Designing a minibinder against a chitin-binding type-3 domain-containing protein from Actinomycetaceae

The target: MRVPTTSELRELSFFEVSRLRDEISEEFNRQQIIEYLPTNVEALQAEYQKAAGVPPAGSNWQAPTGLKTAYAVGQVVTHNGVRWKSLCSFNTAEPGTNPALWGKEDEGEAEEAANE

The starting binder: MSSSSSPSDSQEEFFSAFRELIELLFEAEDDDGDTTEDAEEALERFERLAEALGIDEHFSTIGAILQSYIKSILS

Modelled complex:
Amino acid sequence: MRVPTTSELRELSFFEVSRLRDEISEEFNRQQIIEYLPTNVEALQAEYQKAAGVPPAGSNWQAPTGLKTAYAVGQVVTHNGVRWKSLCSFNTAEPGTNPALWGKEDEGEAEEAANE
Amino acid sequence: MSSSSSPSDSQEEFFSAFRELIELLFEAEDDDGDTTEDAEEALERFERLAEALGIDEHFSTIGAILQSYIKSILS
Repeated sequence: MRVPTTSELRELSFFEVSRLRDEISEEFNRQQIIEYLPTNVEALQAEYQKAAGVPPAGSNWQAPTGLKTAYAVGQVVTHNGVRWKSLCSFNTAEPGTNPALWGKEDEGEAEEAANE
Repeated sequence: MSSSSSPSDSQEEFFSAFRELIELLFEAEDDDGDTTEDAEEALERFERLAEALGIDEHFSTIGAILQSYIKSILS
């Protein structure tokens, strides 16, 4: 049963309704954690970067020595002539080794819509 | 509410575990081992919470980064 109707709900016993309410509440809380996870991790990293400083956007990628020098989500670096944007918080990966962690900004996408 | 274990309480517990993990990893970077065992324990606690909530499949990218980073610090 995907989503019960009101008629189906009214056939449930008190115990069954109580369990259903508890299960829905647990799933709602779980989905909220997933929804807020990126924001809370970003905020934590921003807290630490405030103390450590942030490299200029588009500066050369430098291999992090630890979490304190890891890249934040949305930070842009240049590596091997390509601009990369971090796709995760606390990013210690080298651009180009894992497309889930760094995405190209496509420096060559300055193609005019009229070209081709 | 008793049925929900208040969403803010459960969220606070989960992100408190994550924050503790990151702080212990920071200390392990500075102290080279005095907090390494604590960081390993914090990772296990965080992983248990994530698995209990069934979010480890949604957390794989962050989890993979953290596991790789922890290995690099602790090895």

Every structure and binding effect here came from a prediction model, so treat each as a plausible guess that nobody measured.

We began with F18->R in the binder's first helix and F59->Q in its third. The starting design had no reliable pose, so neither phenylalanine had known partners. Against the start, predicted affinity came out behind. The mutant did not dock convincingly either; perhaps trading two rings for polar groups left too little nonpolar surface.

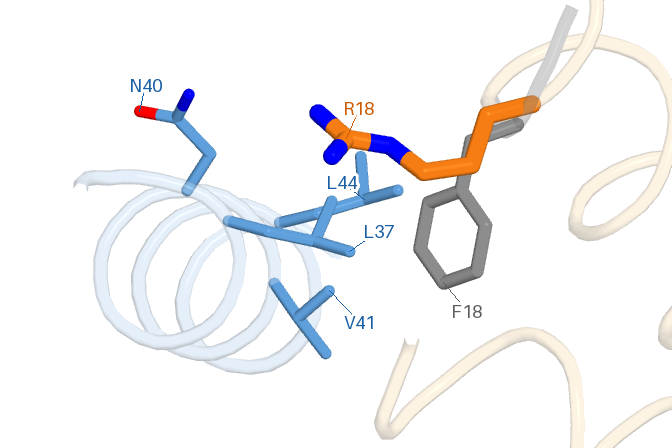
F18->R near target L37, N40, V41 and L44, with the old side chain gray, the new one orange and target residues blue. Each close-up shows one of several predicted models, with close polar atoms joined by dashes; the text counts only contacts that most of the models share.

Next came R19->I and I22->Y, in the first helix of that same unplaced binder. This mutant was predicted to bind less strongly. Its position also stayed uncertain, leaving no contacts to explain why.

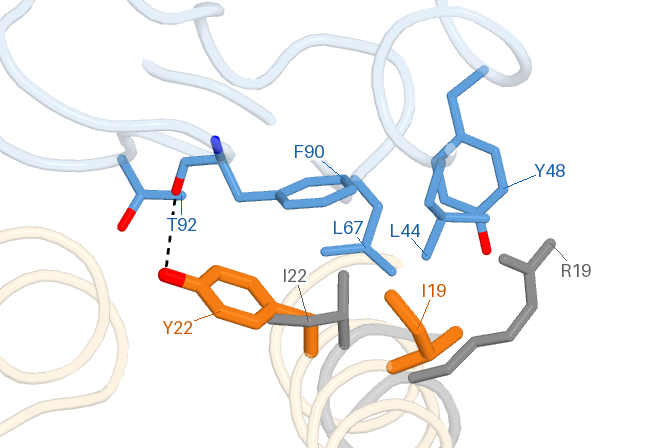
R19->I and I22->Y near target L44, Y48, L67 and F90, with the old binder laid onto the new pose.

Still working from the start, we had Q11->L in the first helix and L53->F in the second. The prediction was favorable, and the pair became the running best. Now there was a credible pose: L11 lay against target Q32, I33 and Y36, and F53 against target I33. Together they plausibly buried an oily stretch of target helix.

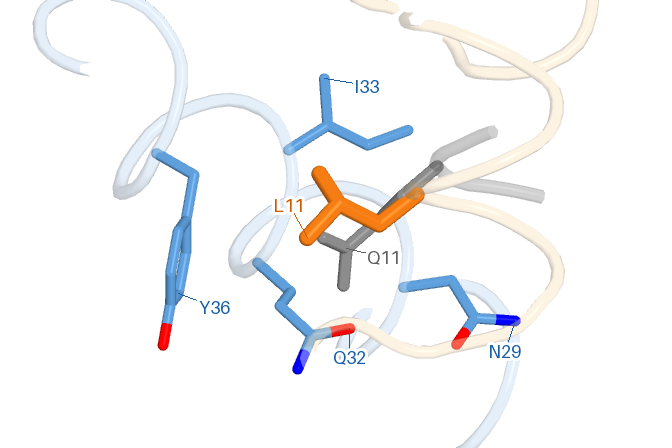
Q11->L beside target N29, Q32, I33 and Y36.

Then E29->R, in the first helix, came with F59->Y. Binder E29 had touched target G66 and hydrogen-bonded to the backbone of target K68, while F59 had rested on target L37. Computed affinity fell behind the running best, and the pose became unreliable. Arginine may have been unwelcome near a lysine, or tyrosine's hydroxyl near a leucine.

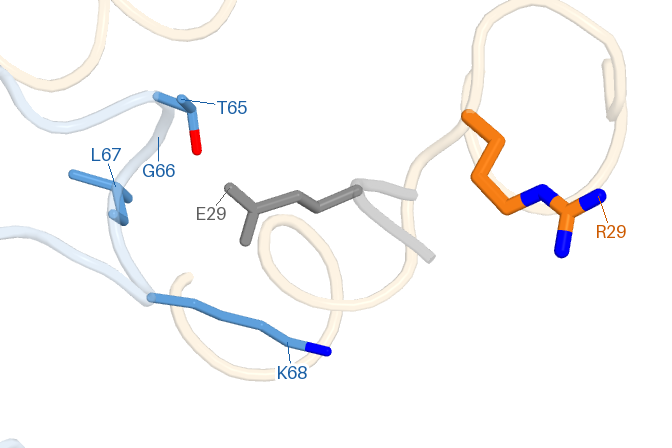
E29->R near target T65 through K68, with the mutant laid onto the earlier design's pose.

The next mutant combined R19->H, D30->N and F53->L. From the first helix, R19 had touched target L44 and paired with target E47, and D30 had paired with target K68; F53 had covered target I33. The mutant was expected to bind more weakly, and it lacked a dependable pose. Giving up the charges behind these salt bridges may have been costly.

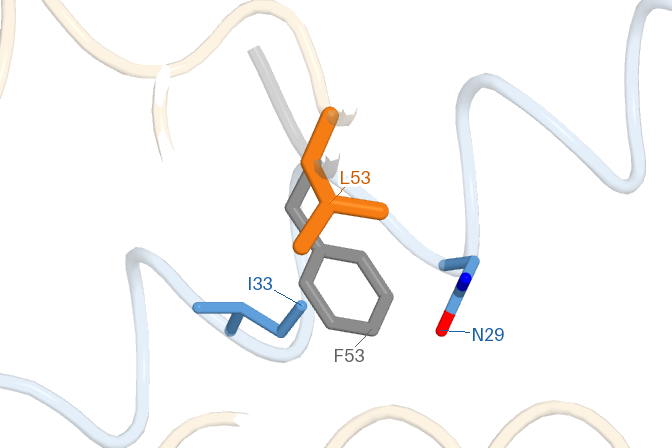
F53->L near target N29 and I33.

E23->L, E29->M and D30->N all fell in the first helix. E23 had grazed target Y48, and the other two had held the target's G66 to K68 loop. The modelled effect was strongly unfavorable, again without a trustworthy pose. Stripping out acidic groups likely reduced the attraction to target K68.

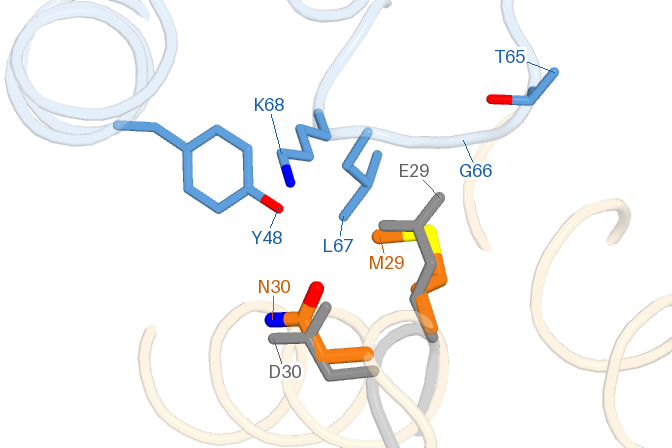
E29->M and D30->N near target Y48 and T65 through K68.

Now take P7->K, in the binder's opening loop, with F26->I in the first helix. P7 had brushed target Q32, and F26 had lain against target Y48, L67, K68 and F90. Predicted affinity came out ahead, making this the running best. K7 found no lasting partner, and I26 kept all but F90. Binder F15, F18 and I22 newly reached target V41, F90 and L67, respectively, although the salt bridges from R19 and D30 disappeared. Perhaps the smaller isoleucine let its neighbors settle closer.

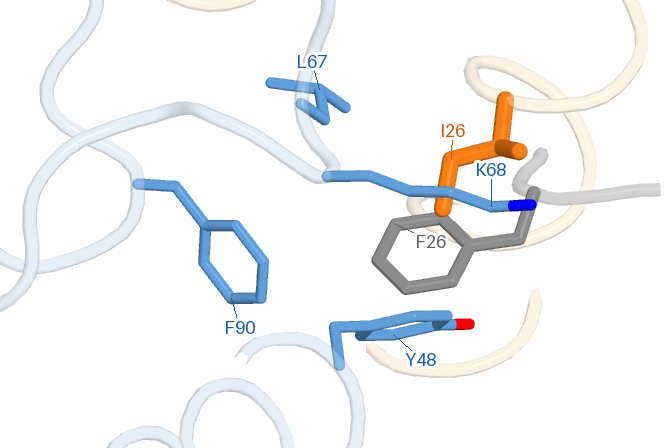
F26->I among target Y48, L67, K68 and F90.

On that design came L25->I and D30->E in the first helix and Y69->Q in the third. L25 and Y69 had both touched target L67, while D30 had no regular partner. This mutant was predicted to bind much more strongly, and all its changes were carried forward. I25 and Q69 stayed on L67, joined by binder L66. E30 formed a salt bridge with target K68, and binder R19 regained target E47. Glutamate's extra carbon plausibly supplied the reach, though no change was tested alone.

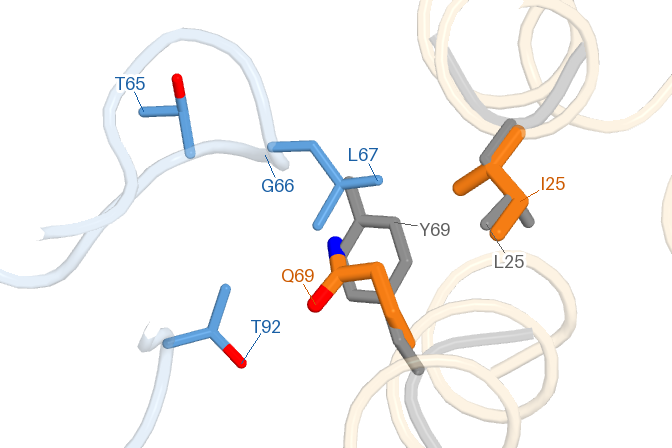
Y69->Q and L25->I around target T65, G66, L67 and T92.

F15->A, E29->N and Q69->E followed. In the first helix, F15 had covered target L37, N40 and L44, and E29 had touched target G66 and bonded to the L67 backbone; Q69 had leaned on that same leucine. The model saw essentially no effect, so the running best stood. A15 kept only N40, binder N29 bonded to the backbone of target T65, and E69 stayed on L67. New contacts, including binder F59 on target I33, may have offset the lost ring.

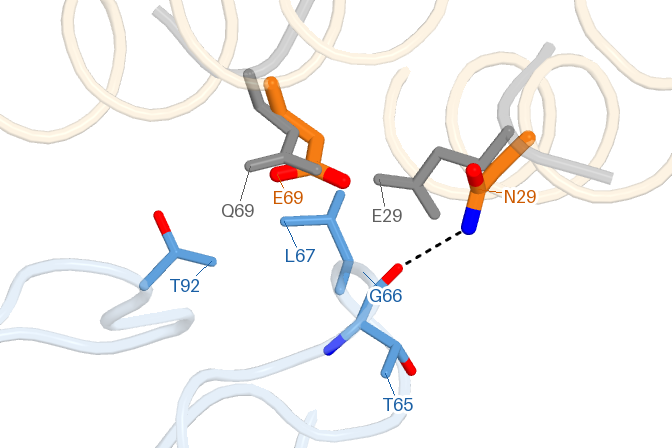
Q69->E and E29->N near target T65, G66, L67 and T92.

Then we had I22->V and I25->L, subtle changes in the first helix. I22 had nestled among target L44, Y48, L67 and F90, and I25 against L67. Computed affinity came out far behind. L25 still touched L67, but V22 and binder L66 did not, and the R19 salt bridge vanished. The combination may have spoiled the fit around that target leucine.

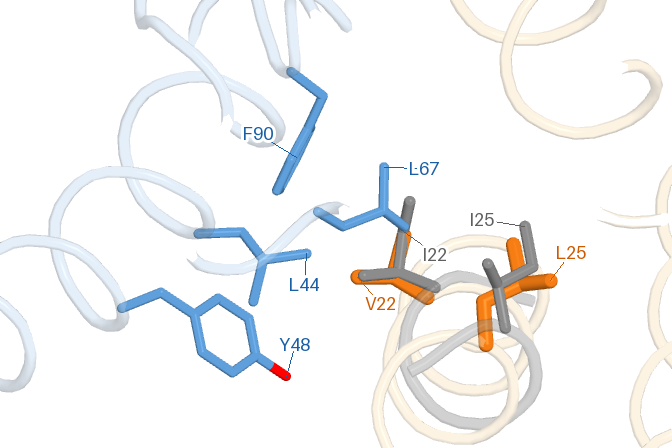
I22->V and I25->L beside target L44, Y48, L67 and F90.

Consider K7->E with R19->F. K7 had skimmed target F28, N29 and Q32, and R19 had met target L44 and E47. The mutant was expected to bind about as strongly and was not kept. E7 settled on F28, and F19 retained L44 without the salt bridge, suggesting that this charge pair was dispensable.

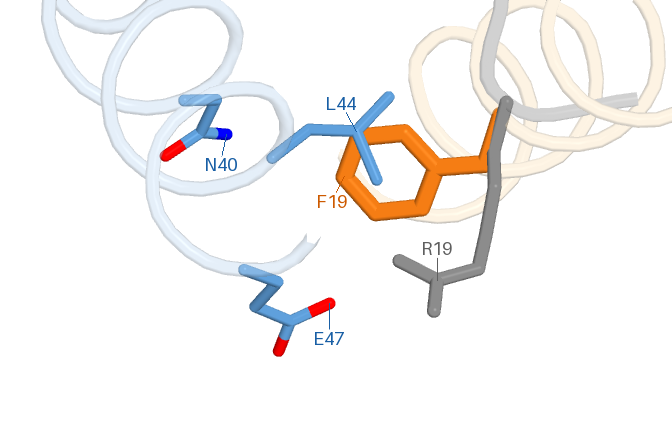
R19->F near target N40, L44 and E47.

K7->I and E23->L changed that same loop lysine and the glutamate at the edge of target Y48. The predicted effect was negligible, and the running best remained. I7 only grazed target Q32, and L23 only Y48. Both were presumably too peripheral for added hydrophobicity to pay.

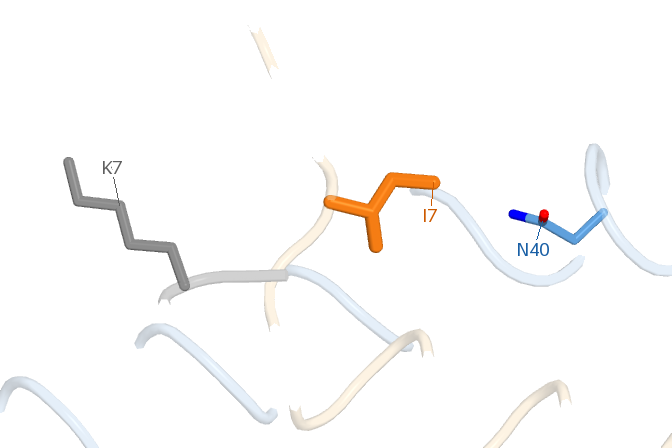
K7->I with target N40, the old binder laid onto the new pose.

Another mutant joined I22->V, E23->L and F53->L. I22 had sat among target L44, Y48, L67 and F90, E23 near target Y48, and F53 on target I33. Modelled affinity came out about even, so nothing was adopted. V22 again lost L67, L23 stayed marginal, and L53 merely brushed target R30 and I33. Valine could apparently be tolerated, which cast suspicion on I25->L, or its pairing with valine, for the earlier drop.

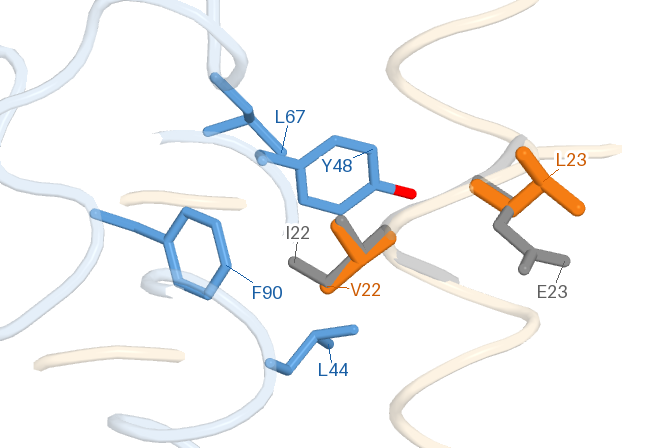
I22->V and E23->L near target L44, Y48, L67 and F90.

Next were F18->T and E29->Q. F18 had pressed against target V41, L44 and F90, and E29 had held target G66 and the L67 backbone. This mutant was predicted to bind more strongly and became the running best. T18 only skimmed target L37 and V41, while Q29 preserved the loop contacts, as an amide can without a charge. Binder F59 gained target I33 and I34, and E30 nestled against target K68, though the R19 salt bridge went. Removing a bulky ring may have let the helices reseat, but the credit could not be divided.

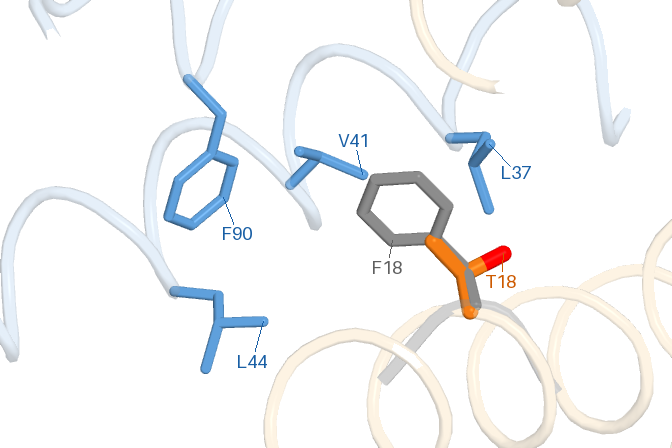
F18->T near target L37, V41, L44 and F90.

S10->T and L11->A altered the start of the first helix, where S10 had touched target N29 and L11 had covered target I33, Y36 and L37. The prediction was unfavorable. T10 scarcely reached N29, and A11 lay by target N29, Q32 and I33, its backbone bonding to N29. Binder G54 and T61 lost target R30 and L101. Alanine was likely too short to replace leucine's cover of Y36 and L37.

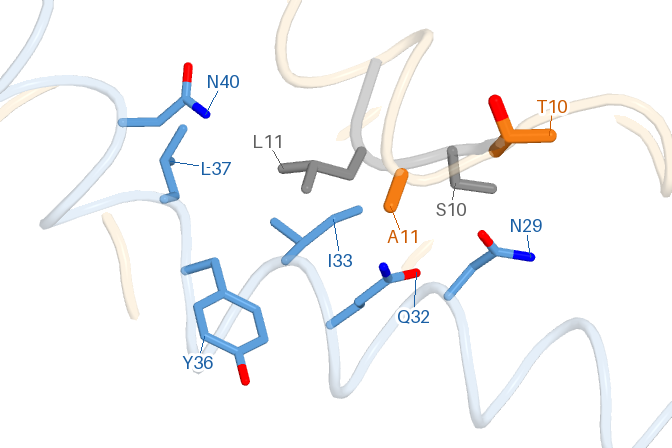
L11->A and S10->T along target N29, Q32, I33, Y36, L37 and N40.

Then came I22->V, I26->K and F59->Y. I22 had contacted target L44 and F90; I26, target Y48, L67 and K68; and F59, target I33, I34, L37 and P38. Expected affinity came out far behind the running best. V22 kept its partners and added Y48, but K26 held only Y48, and Y59 had no stable contact. Lysine may have been repelled by target K68, and the tyrosine hydroxyl may have been hard to bury in a nonpolar patch.

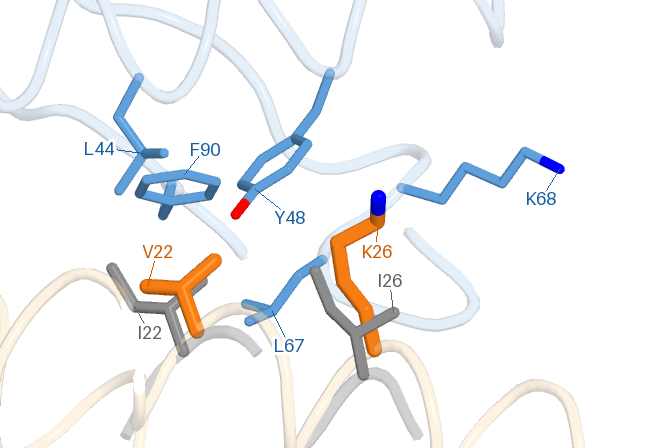
I22->V and I26->K near target L44, Y48, L67, K68 and F90.

I22->L, Q29->N and L66->Y replaced the isoleucine on target L44 and F90, the glutamine on target G66 and L67, and a third-helix leucine also on L67. The mutant was predicted to bind far less strongly, and no reliable pose remained to show why. Asparagine had appeared at binder position 29 without net harm, so altered shape at 22 or 66 seemed the likelier cause.

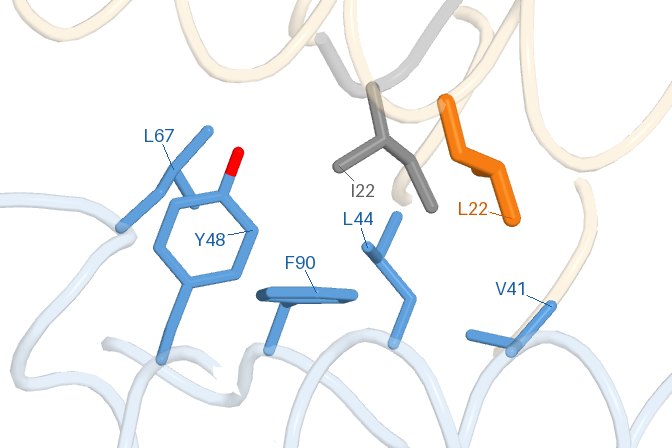
I22->L among target V41, L44, Y48, L67 and F90.

F59->L and I65->S both lay in the third helix. F59 had spanned target I33, I34, L37 and P38, while I65 had lightly touched target L67 and C88 through T92. The computed effect was strongly unfavorable. L59 barely reached L37. S65 hydrogen-bonded to the backbone of target F90, and binder H58 and Q69 bonded to target R30 and T92. Those polar gains apparently could not repay the lost nonpolar contact.

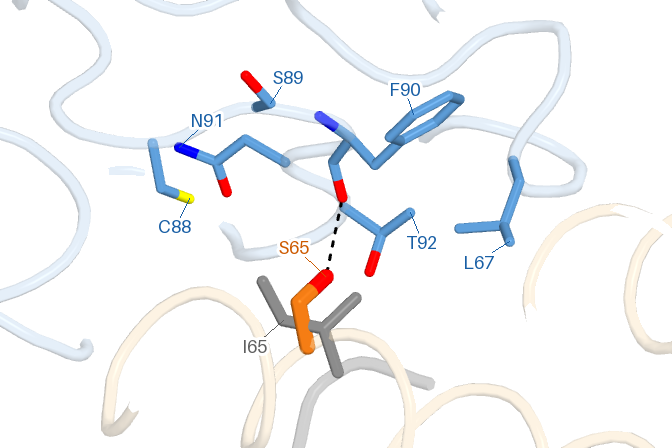
I65->S beside target L67 and C88 through T92.

The best design overall, predicted to bind far better than the start, carried P7->K, Q11->L, F18->T, L25->I, F26->I, E29->Q, D30->E, L53->F and Y69->Q.

Its sequence: MSSSSSKSDSLEEFFSATRELIELIIEAQEDDGDTTEDAEEALERFERLAEAFGIDEHFSTIGAILQSQIKSILS

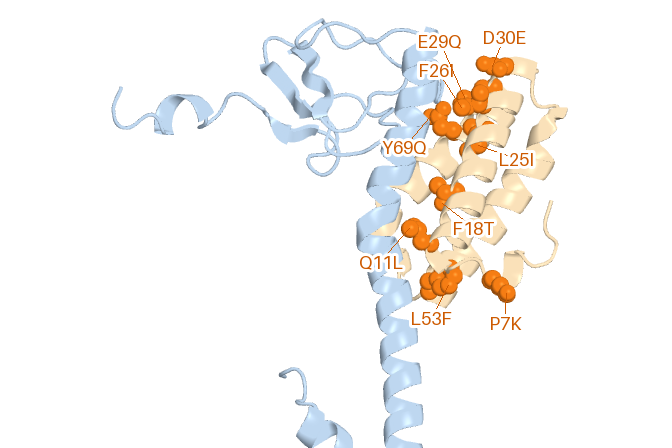
The whole complex, with the target pale blue, the binder pale orange and side chains differing from the start as orange spheres.

So what did this target want? The predictions favored nonpolar cover for its helical I33, I34, Y36 and L37, supplied by binder L11, F14, F53, I55 and F59. Every mutant replacing F59 fared worse, although always alongside other changes. Around target L44, Y48, L67 and F90, the predictions favored branched aliphatic side chains, namely isoleucines at binder 22, 25 and 26 and leucine at 66, with no need for a ring at 18. At the target's G66 to K68 loop, they favored a backbone hydrogen-bond partner such as binder Q29 and an acid with the reach of binder E30. Binder positions 7, 19 and 23 looked more forgiving.

The predictions argued against positive charge near target K68, against shrinking binder L11 or F59, and against trading nonpolar packing for extra hydrogen bonds. Even swapping isoleucine for leucine called for caution.